The target is an archaeal Rieske (2Fe-2S) protein.

Target sequence: MPFVKIGKTSDVQNRKGRLFIVNGNRVAVFNVNGEFFAIDSRCPHHGIDLAGGYLNGKIVTCPGHGWEFDLETGENVILPVSVRKYNIKSEGGNLLLEI

Starting antibody Fv, numbered sequentially along each chain: VH: EVQLVESGGGLVQPGGSLRLSCAASGFDFEEYYMNWVRQAPGKGLEWVSYISGSSSYIYYADSVKGRFTISRDNAKNSLYLQMNSLRAEDTAVYYCARTYFDLVLNTGHAHWGQGTLVTVSS VL: DIQLTQSPSSLSASVGDRVTITCQASQDNVLLLNWYQQKPGKAPKLLIYDISRLQTGVPSRFSGSGSGTDFTFTISSLQPEDIATYYCQQFSRGNLSTFGGGTKVEIK

The predicted pose of the binder on its target:
């Protein structure tokens, strides 16, 4: 699958997430000390936007009912649920998403 | 079709060890959380242990903590349960189970094997 | 640890009756609650996940509701094929998962 430029690394603040709409997909991109992670932004519980979730290291907590997802794997820390993980990289200040 | 086949059950003395295996087929094994659930004869279900697809998240029921070890080999599509220091109360049918829930897609899956009997008796 | 107390432990009802089973958690920290059906000699079958969501292929006579510590499973019109033992299961922080004690449902 091709890599698509979705924005700049500066668009996502350190220790924060931001929503991108890419080819109709809602993708939450997180910056963890200069390392970028991308997951489906819809919390599988009620579809709440994970991009606005609380980060603790590489774990994002859904603001709805506190479901926690690992940014490296898309896996929930506790529950047998997961979100789609996307491959993302930075090159020359650009964010590139494989989609 | 999803298939889960447990093996390795049998008769063992208290204090002994057994290793259970679960062979998985019909799905992308590494993408799914896997469980061991047991049921003593004539009794209810008891969750035993659970492992995420990447093995990053592993949990045990208090009744087996320190004695049982769950593991998986994604290259072999296999789930394992190493059972040490077995006790009479560990006697049960042990089920391998795949569970997965996606509430946005409104889908849930729980597939169970046929079980393998472990009997811990003198 | 969260304990799930299922009530009743058994019941007997006629075809067409409404059947209600309760599942009470010892603490208000349940993250996910499911209901399973188990017929004699068979592995359990998932009916309902996340309190009220009906699994694909499960008849609409089955439903679930609840919040906090109190959860309810209902068969709106009992059928002969519904003879089984029913279990609730929870996921939570700390002790991850437990099952209720089960409710055996019979036709009188």
């Amino acid at each position: 699958m091709p890599f698509v430029k979705i924005g700049k690394t500066s668009d996502v603040q350190n220790r924060k997430g931001r929503l991108f709409i890419v080819n109709g997909n809602r993708v939450a991109v997180f910056n963890v000390n200069g390392e970028f992670f991308a997951i489906d932004s819809r919390c599988p519980h009620h579809g709440i936007d994970l991009a606005g979730g609380y980060l603790n290291g590489k774990i994002v907590t859904c603001p709805g009912h506190g479901w926690e997802f690992d940014l490296e794997t898309g896996e929930n820390v506790i529950l047998p649920v997961s979100v789609r993980k996307y491959n993302i990289k930075s090159e020359g200040g650009n964010l590139l998403l494989e989609i | 079709e999803v298939q889960l086949v447990e093996s390795g059950g049998g008769l063992v003395q208290p204090g002994g060890s057994l290793r259970l295996s679960c062979a998985a087929s019909g799905f992308d094994f590494e993408e799914y959380y896997m469980n061991w659930v047991r049921q003593a004869p004539g009794k209810g279900l008891e969750w035993v242990s659970y492992i995420s697809g990447s093995s990053s998240y592993i949990y045990y029921a208090d009744s087996v903590k320190g004695r049982f070890t769950i593991s998986r080999d994604n290259a072999k599509n296999s789930l394992y349960l190493q059972m040490n220091s077995l006790r009479a109360e560990d006697t049960a049918v042990y089920y391998c189970a795949r569970t997965y829930f996606d509430l946005v897609l409104n889908t849930g899956h729980a597939h169970w094997g046929q079980g393998t009997l472990v009997t811990v008796s003198s | 640890d969260i304990q799930l107390t299922q009530s009743p432990s058994s019941l007997s009802a006629s075809v067409g009756d409404r059947v209600t089973i309760t599942c009470q958690a010892s603490q208000d920290n349940v993250l996910l609650l499911n209901w399973y059906q188990q017929k004699p000699g068979k592995a359990p079958k998932l009916l309902i996940y996340d309190i009220s969501r009906l699994q694909t292929g499960v008849p609409s006579r089955f439903s679930g509701s609840g919040s906090g510590t109190d959860f309810t499973f209902t068969i709106s019109s009992l059928q002969p094929e519904d003879i089984a033992t029913y279990y609730c299961q929870q996921f939570s922080r700390g002790n991850l998962s437990t099952f209720g004690g089960g409710t055996k449902v019979e036709i009188k």

All structures and binding effects described here are predicted by computer, and none is measured in a laboratory.

The first design carries heavy-chain p.Tyr33Phe, and the predicted effect is neutral. This CDR-H1 residue loses its hydrogen bonds to the backbone of target Asn76, Leu79 and Val81, but still lies against Leu79, Pro80 and Val81 and now meets Glu75. The hydroxyl appears dispensable. The starting antibody remains the current lead.

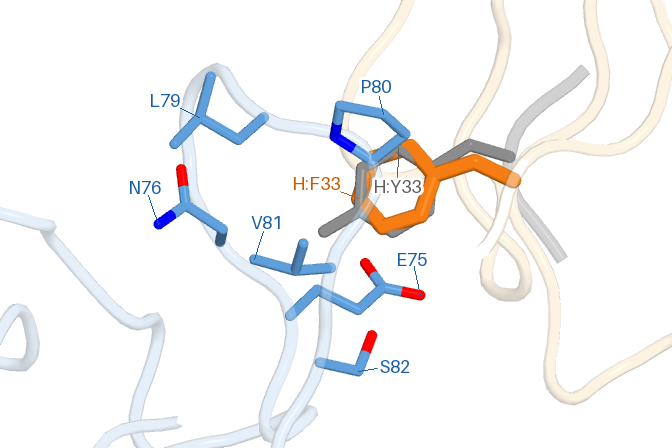
Heavy-chain p.Tyr33Phe, with the old side chain in gray, the new one in orange, and target residues including Leu79, Pro80 and Val81 in blue. The close-ups each come from a single predicted structure, whose polar contacts are dashed; the discussion ignores those that don't recur across predictions.

Combining heavy-chain p.Ser54Asn and p.Phe101Leu gives a poorer predicted binder. In CDR-H2, Asn54 keeps the backbone hydrogen bond to target Glu75 but lacks serine's side-chain bond. In CDR-H3, Leu101 touches target Val81 but loses the packing and backbone bond with Pro80. Either loss could be responsible.

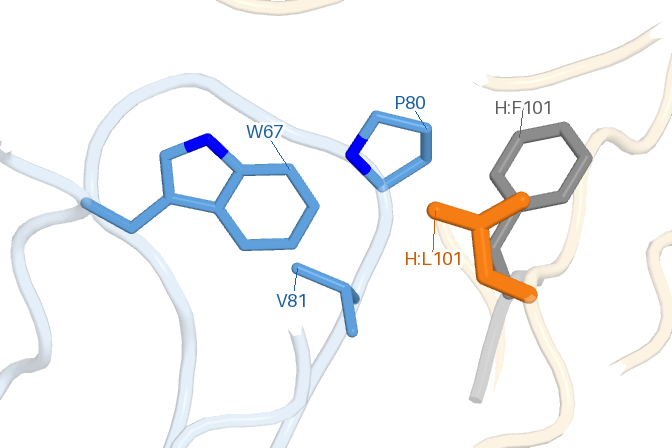
Heavy-chain p.Phe101Leu beside target Trp67, Pro80 and Val81.

With heavy-chain p.Tyr33Phe and p.Ser56Lys together, the modelled interface improves. Ser56 in CDR-H2 only grazes target Glu75, whereas the longer, positively charged lysine forms salt bridges with target Asp70 and Glu72. Since p.Tyr33Phe alone is neutral, this charge pairing probably supplies the gain. Both replacements are carried forward as the current lead.

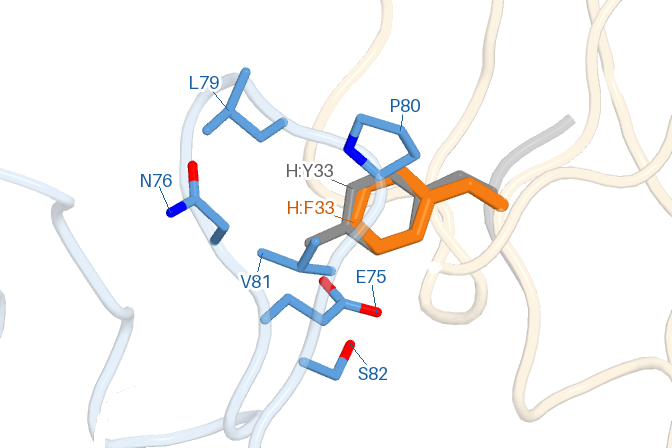
Heavy-chain p.Tyr33Phe among target Glu75, Leu79, Pro80 and Val81.

Heavy-chain p.Ser54Val and p.Leu103Asn come next, and the predicted effect is negative. Val54 touches target Thr73 but has no hydroxyl to offer Glu75. In CDR-H3, polar Asn103 gives up leucine's packing against target His45 and Trp67, and the loop loses backbone bonds to target Pro44 and Pro80. A hydrophobic residue here may help seat the loop, though the two replacements cannot be separated.

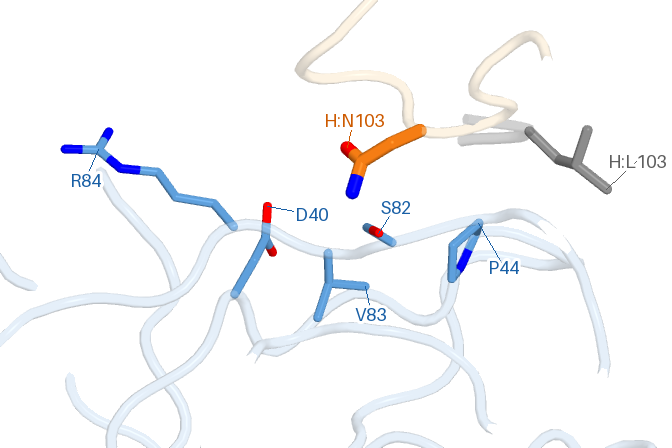
Heavy-chain p.Leu103Asn near target Asp40, Pro44 and Ser82, with the old binder superimposed on the new pose.

Heavy-chain p.Tyr57Met makes a much poorer predicted binder. The CDR-H2 tyrosine hydrogen-bonds to target Asp70 and rests against Asp70, Glu75 and Val77. Methionine instead lies along target Asn76, Val77 and Ile78. Contacts elsewhere also disappear, including the salt bridge from light-chain Arg93 to target Glu68, suggesting that the tyrosine helps position the whole antibody.

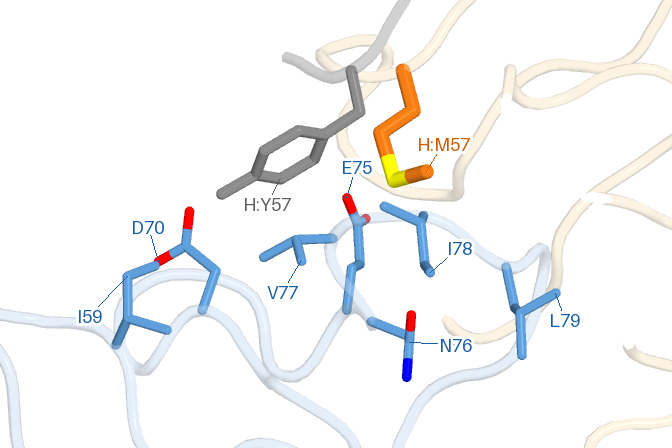
Heavy-chain p.Tyr57Met with target Asp70, Asn76, Val77 and Ile78.

With heavy-chain p.Tyr57Ile, the modelled interface deteriorates sharply. Of the tyrosine's partners on the target, isoleucine keeps only Val77. A short, branched hydrocarbon supplies neither a flat ring nor a hydrogen bond to target Asp70, so hydrophobicity alone seems insufficient here.

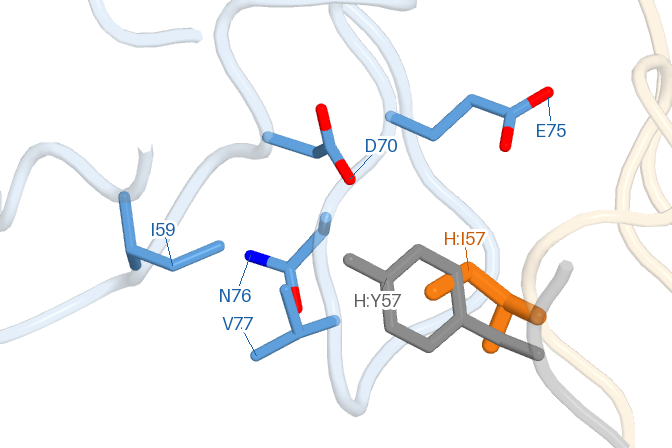
Heavy-chain p.Tyr57Ile near target Asp70, Glu75 and Val77.

A design pairing heavy-chain p.Tyr50Phe with p.Leu103Trp leaves predicted binding about the same. Position 50 in CDR-H2 loses its hydrogen bond to the backbone of target Ile78. Trp103 loses the backbone bond to target Pro44 but covers Pro44, His45, Trp67 and Val81, and this broader packing may offset the missing bonds. Neither replacement is kept.

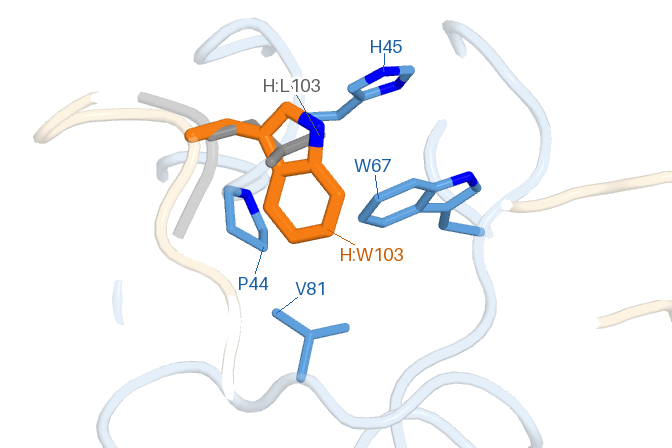
Heavy-chain p.Leu103Trp among target Pro44, His45, Trp67 and Val81.

For heavy-chain p.Ser52Asp with light-chain p.Leu31Phe, the predicted effect is strongly negative. In the current lead, Ser52 in CDR-H2 hydrogen-bonds to target Glu75, and Leu31 in CDR-L1 touches target Ile78 and Leu79. The variant cannot be placed reliably on the target, so its contacts are unknown. Repulsion between acidic side chains and crowding by the larger ring are only possibilities.

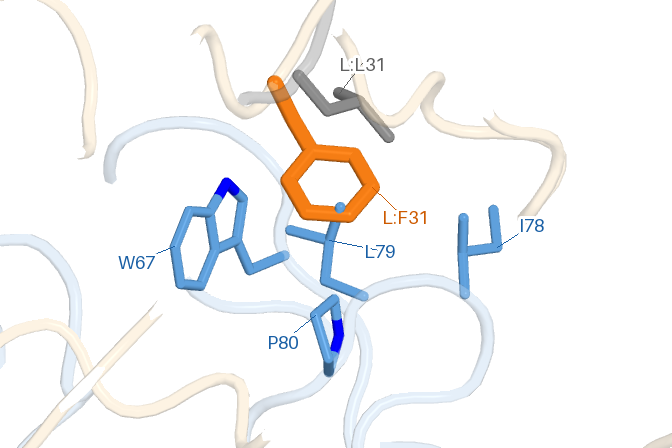
Light-chain p.Leu31Phe near target Ile78 and Leu79, with the variant superimposed on the earlier design's pose.

Heavy-chain p.Ser54Glu plus p.Val104Ile yields a far poorer predicted binder. Glu54 touches target Thr73 but loses the side-chain bond to Glu75 and brings a like charge near it, a plausible penalty. Ile104 in CDR-H3 spreads onto target Arg42 and Cys43 while losing the backbone bond to Pro44, which may also contribute.

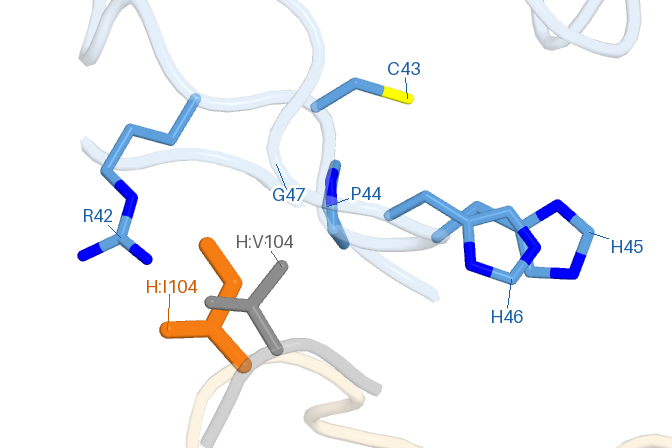
Heavy-chain p.Val104Ile beside target Arg42, Cys43 and Pro44.

When the replacement is heavy-chain p.Tyr57His, the modelled interface deteriorates, though less than with methionine or isoleucine. Histidine preserves the hydrogen bond to target Asp70 and the packing against Asp70, Glu75 and Val77. That resemblance may soften the loss, but the contacts do not explain why tyrosine is still preferred.

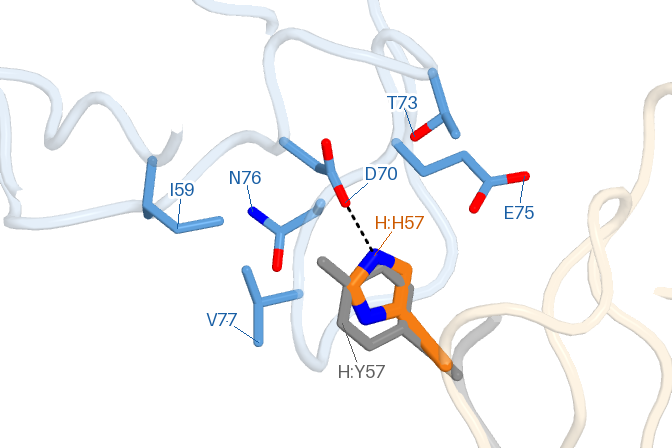
Heavy-chain p.Tyr57His with target Asp70, Glu75 and Val77.

Pairing heavy-chain p.Val104Ile with light-chain p.Phe91Gln has a negative predicted effect. This time Ile104 widens its packing and retains the bond to target Pro44. Gln91 in CDR-L3 still touches target Leu79 and Pro80, but a polar amide may suit those nonpolar residues less well than a ring. Heavy-chain Thr99 also loses its packing with target Pro80, and heavy-chain Phe101 its backbone bond there.

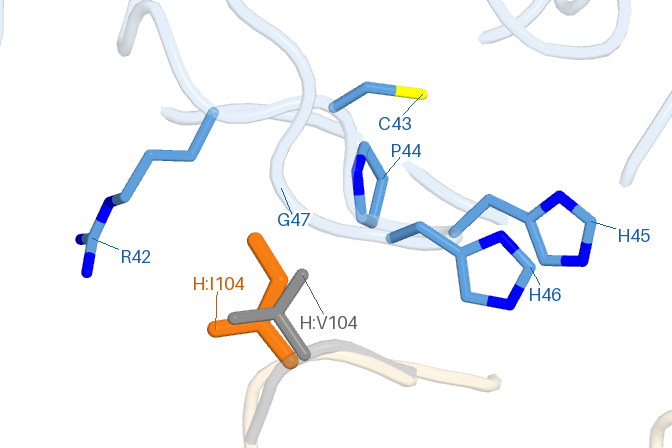
Heavy-chain p.Val104Ile along the target loop from Arg42 to Gly47.

Heavy-chain p.Gly53Lys produces a better predicted binder. This CDR-H2 position keeps its backbone bond to target Glu75, and the new side chain reaches out to hydrogen-bond with target Ser82, which heavy-chain Phe33 now touches too. These additions apparently outweigh the lost contact between heavy-chain Tyr57 and target Glu75. The design becomes the current lead.

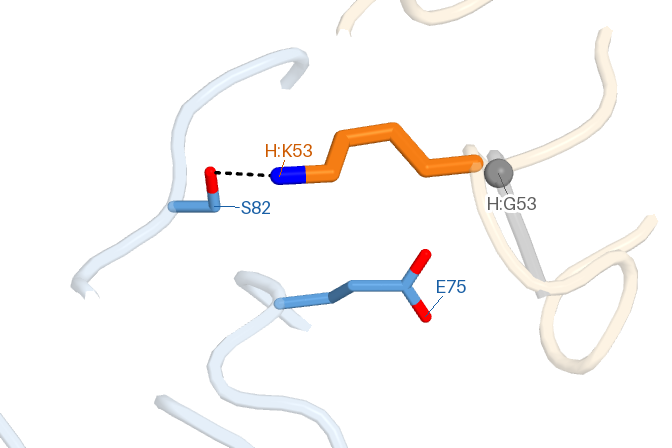
Heavy-chain p.Gly53Lys with target Glu75 and Ser82.

With heavy-chain p.Tyr57Arg and p.Leu103Gln, the modelled interface deteriorates greatly. Arg57 trades tyrosine's hydrogen bond for a salt bridge to target Asp70. Gln103 leaves target His45 and Trp67 and finds no lasting partner, while CDR-H3 loses backbone bonds to target Pro44 and Pro80. This echoes the design with Asn103, although losing the tyrosine ring may matter as well.

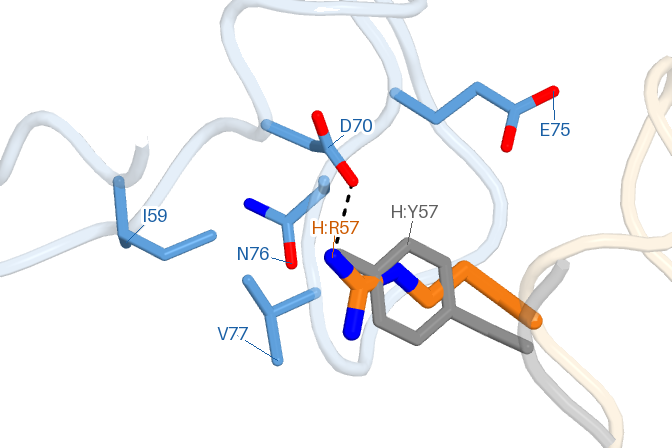
Heavy-chain p.Tyr57Arg beside target Asp70, Glu75 and Val77.

Heavy-chain p.Phe33Val and p.Phe101Met together have a large negative predicted effect. Phe33 spans target Glu75, Pro80, Val81 and Ser82, whereas the small valine reaches only Pro80. Met101 preserves the packing and backbone bond with target Pro80 and adds Val81. The contacts therefore point toward position 33, but no design isolates that replacement.

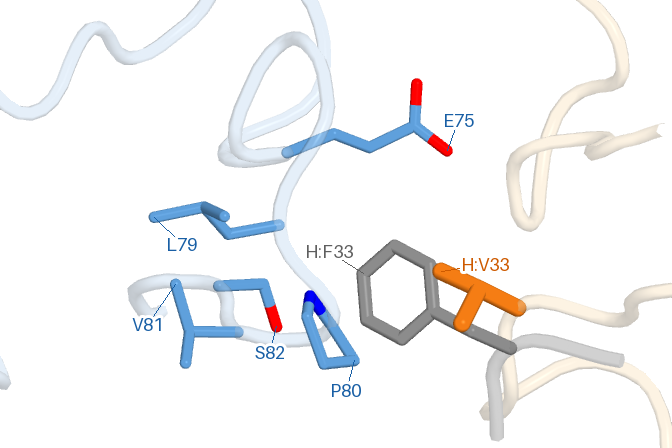
Heavy-chain p.Phe33Val among target Glu75, Pro80, Val81 and Ser82.

The design with heavy-chain p.Thr99Arg and light-chain p.Arg53Ser is a poorer predicted binder. Arg99 in CDR-H3 rests on target Pro80, as threonine does. In CDR-L2, shortening Arg53 removes only a glancing contact with target His45 and His46. These small differences leave the outcome unexplained.

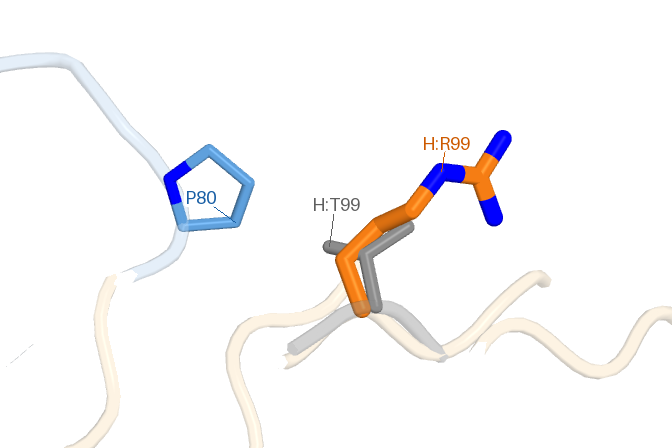
Heavy-chain p.Thr99Arg next to target Pro80.

Heavy-chain p.Val104Leu with light-chain p.Leu96Met has essentially no predicted effect. Leu104 keeps valine's contacts with target Arg42, Pro44 and His46 and adds Gly47, while Met96 in CDR-L3 loses hold of target Ile78. Gain and loss may cancel, and the current lead stays as it is.

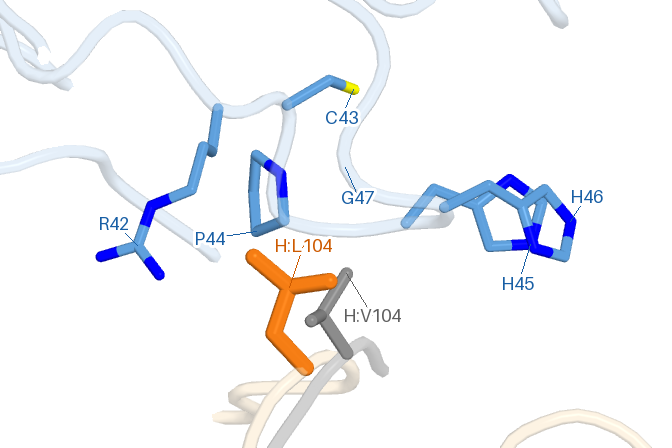
Heavy-chain p.Val104Leu beside target Arg42, Pro44, His46 and Gly47.

Heavy-chain p.Val104Phe with light-chain p.Leu96His has a positive predicted effect. Phe104 keeps valine's contacts, reaches target Gly47 and adds a backbone bond to His45, while neighboring heavy-chain Leu105 settles against target Arg42. His96 retains the packing with target Ile78 and also hydrogen-bonds to its backbone, which a leucine side chain cannot do. Either replacement may contribute, and both enter the current lead.

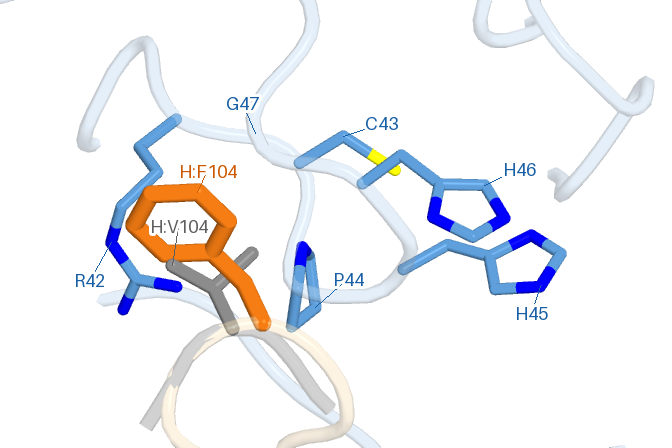
Heavy-chain p.Val104Phe along the target loop from Arg42 to Gly47.

This design is the best overall, a far better predicted binder than the starting antibody, with a confidently modelled interface. It carries heavy-chain p.Tyr33Phe, p.Gly53Lys, p.Ser56Lys and p.Val104Phe, together with light-chain p.Leu96His.

Final sequence: VH: EVQLVESGGGLVQPGGSLRLSCAASGFDFEEYFMNWVRQAPGKGLEWVSYISKSSKYIYYADSVKGRFTISRDNAKNSLYLQMNSLRAEDTAVYYCARTYFDLFLNTGHAHWGQGTLVTVSS VL: DIQLTQSPSSLSASVGDRVTITCQASQDNVLLLNWYQQKPGKAPKLLIYDISRLQTGVPSRFSGSGSGTDFTFTISSLQPEDIATYYCQQFSRGNHSTFGGGTKVEIK

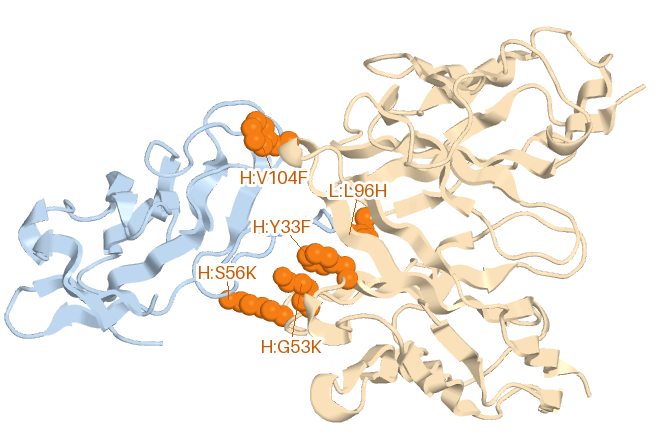
The final complex, with the target in pale blue, the binder in pale orange and the side chains that differ from the start as orange spheres.

Against the target's acidic patch of Asp70, Glu72 and Glu75, the predictions favor hydrogen-bond donors and well-placed positive charge in CDR-H2. That means serines at heavy-chain 52 and 54, lysine at 56, and another lysine at 53 reaching target Ser82. Heavy-chain Tyr57 is the clearest residue to preserve, since every design replacing it is a poorer predicted binder.

Along target Ile78 to Val81, the predictions favor rings at heavy-chain 33 and 101 and light-chain 91, with histidine at light-chain 96 offering both packing and a hydrogen bond. Around target Arg42 to Gly47 and Trp67, they favor hydrophobic side chains in CDR-H3, with heavy-chain Leu103 and Phe104 also pairing backbone to backbone with the target.

Designs fare poorly in the predictions when they carry acidic residues at heavy-chain 52 or 54, polar amides at heavy-chain 103 or light-chain 91, or a small side chain at heavy-chain 33. Each of these appears only alongside another replacement, so they are choices to avoid provisionally.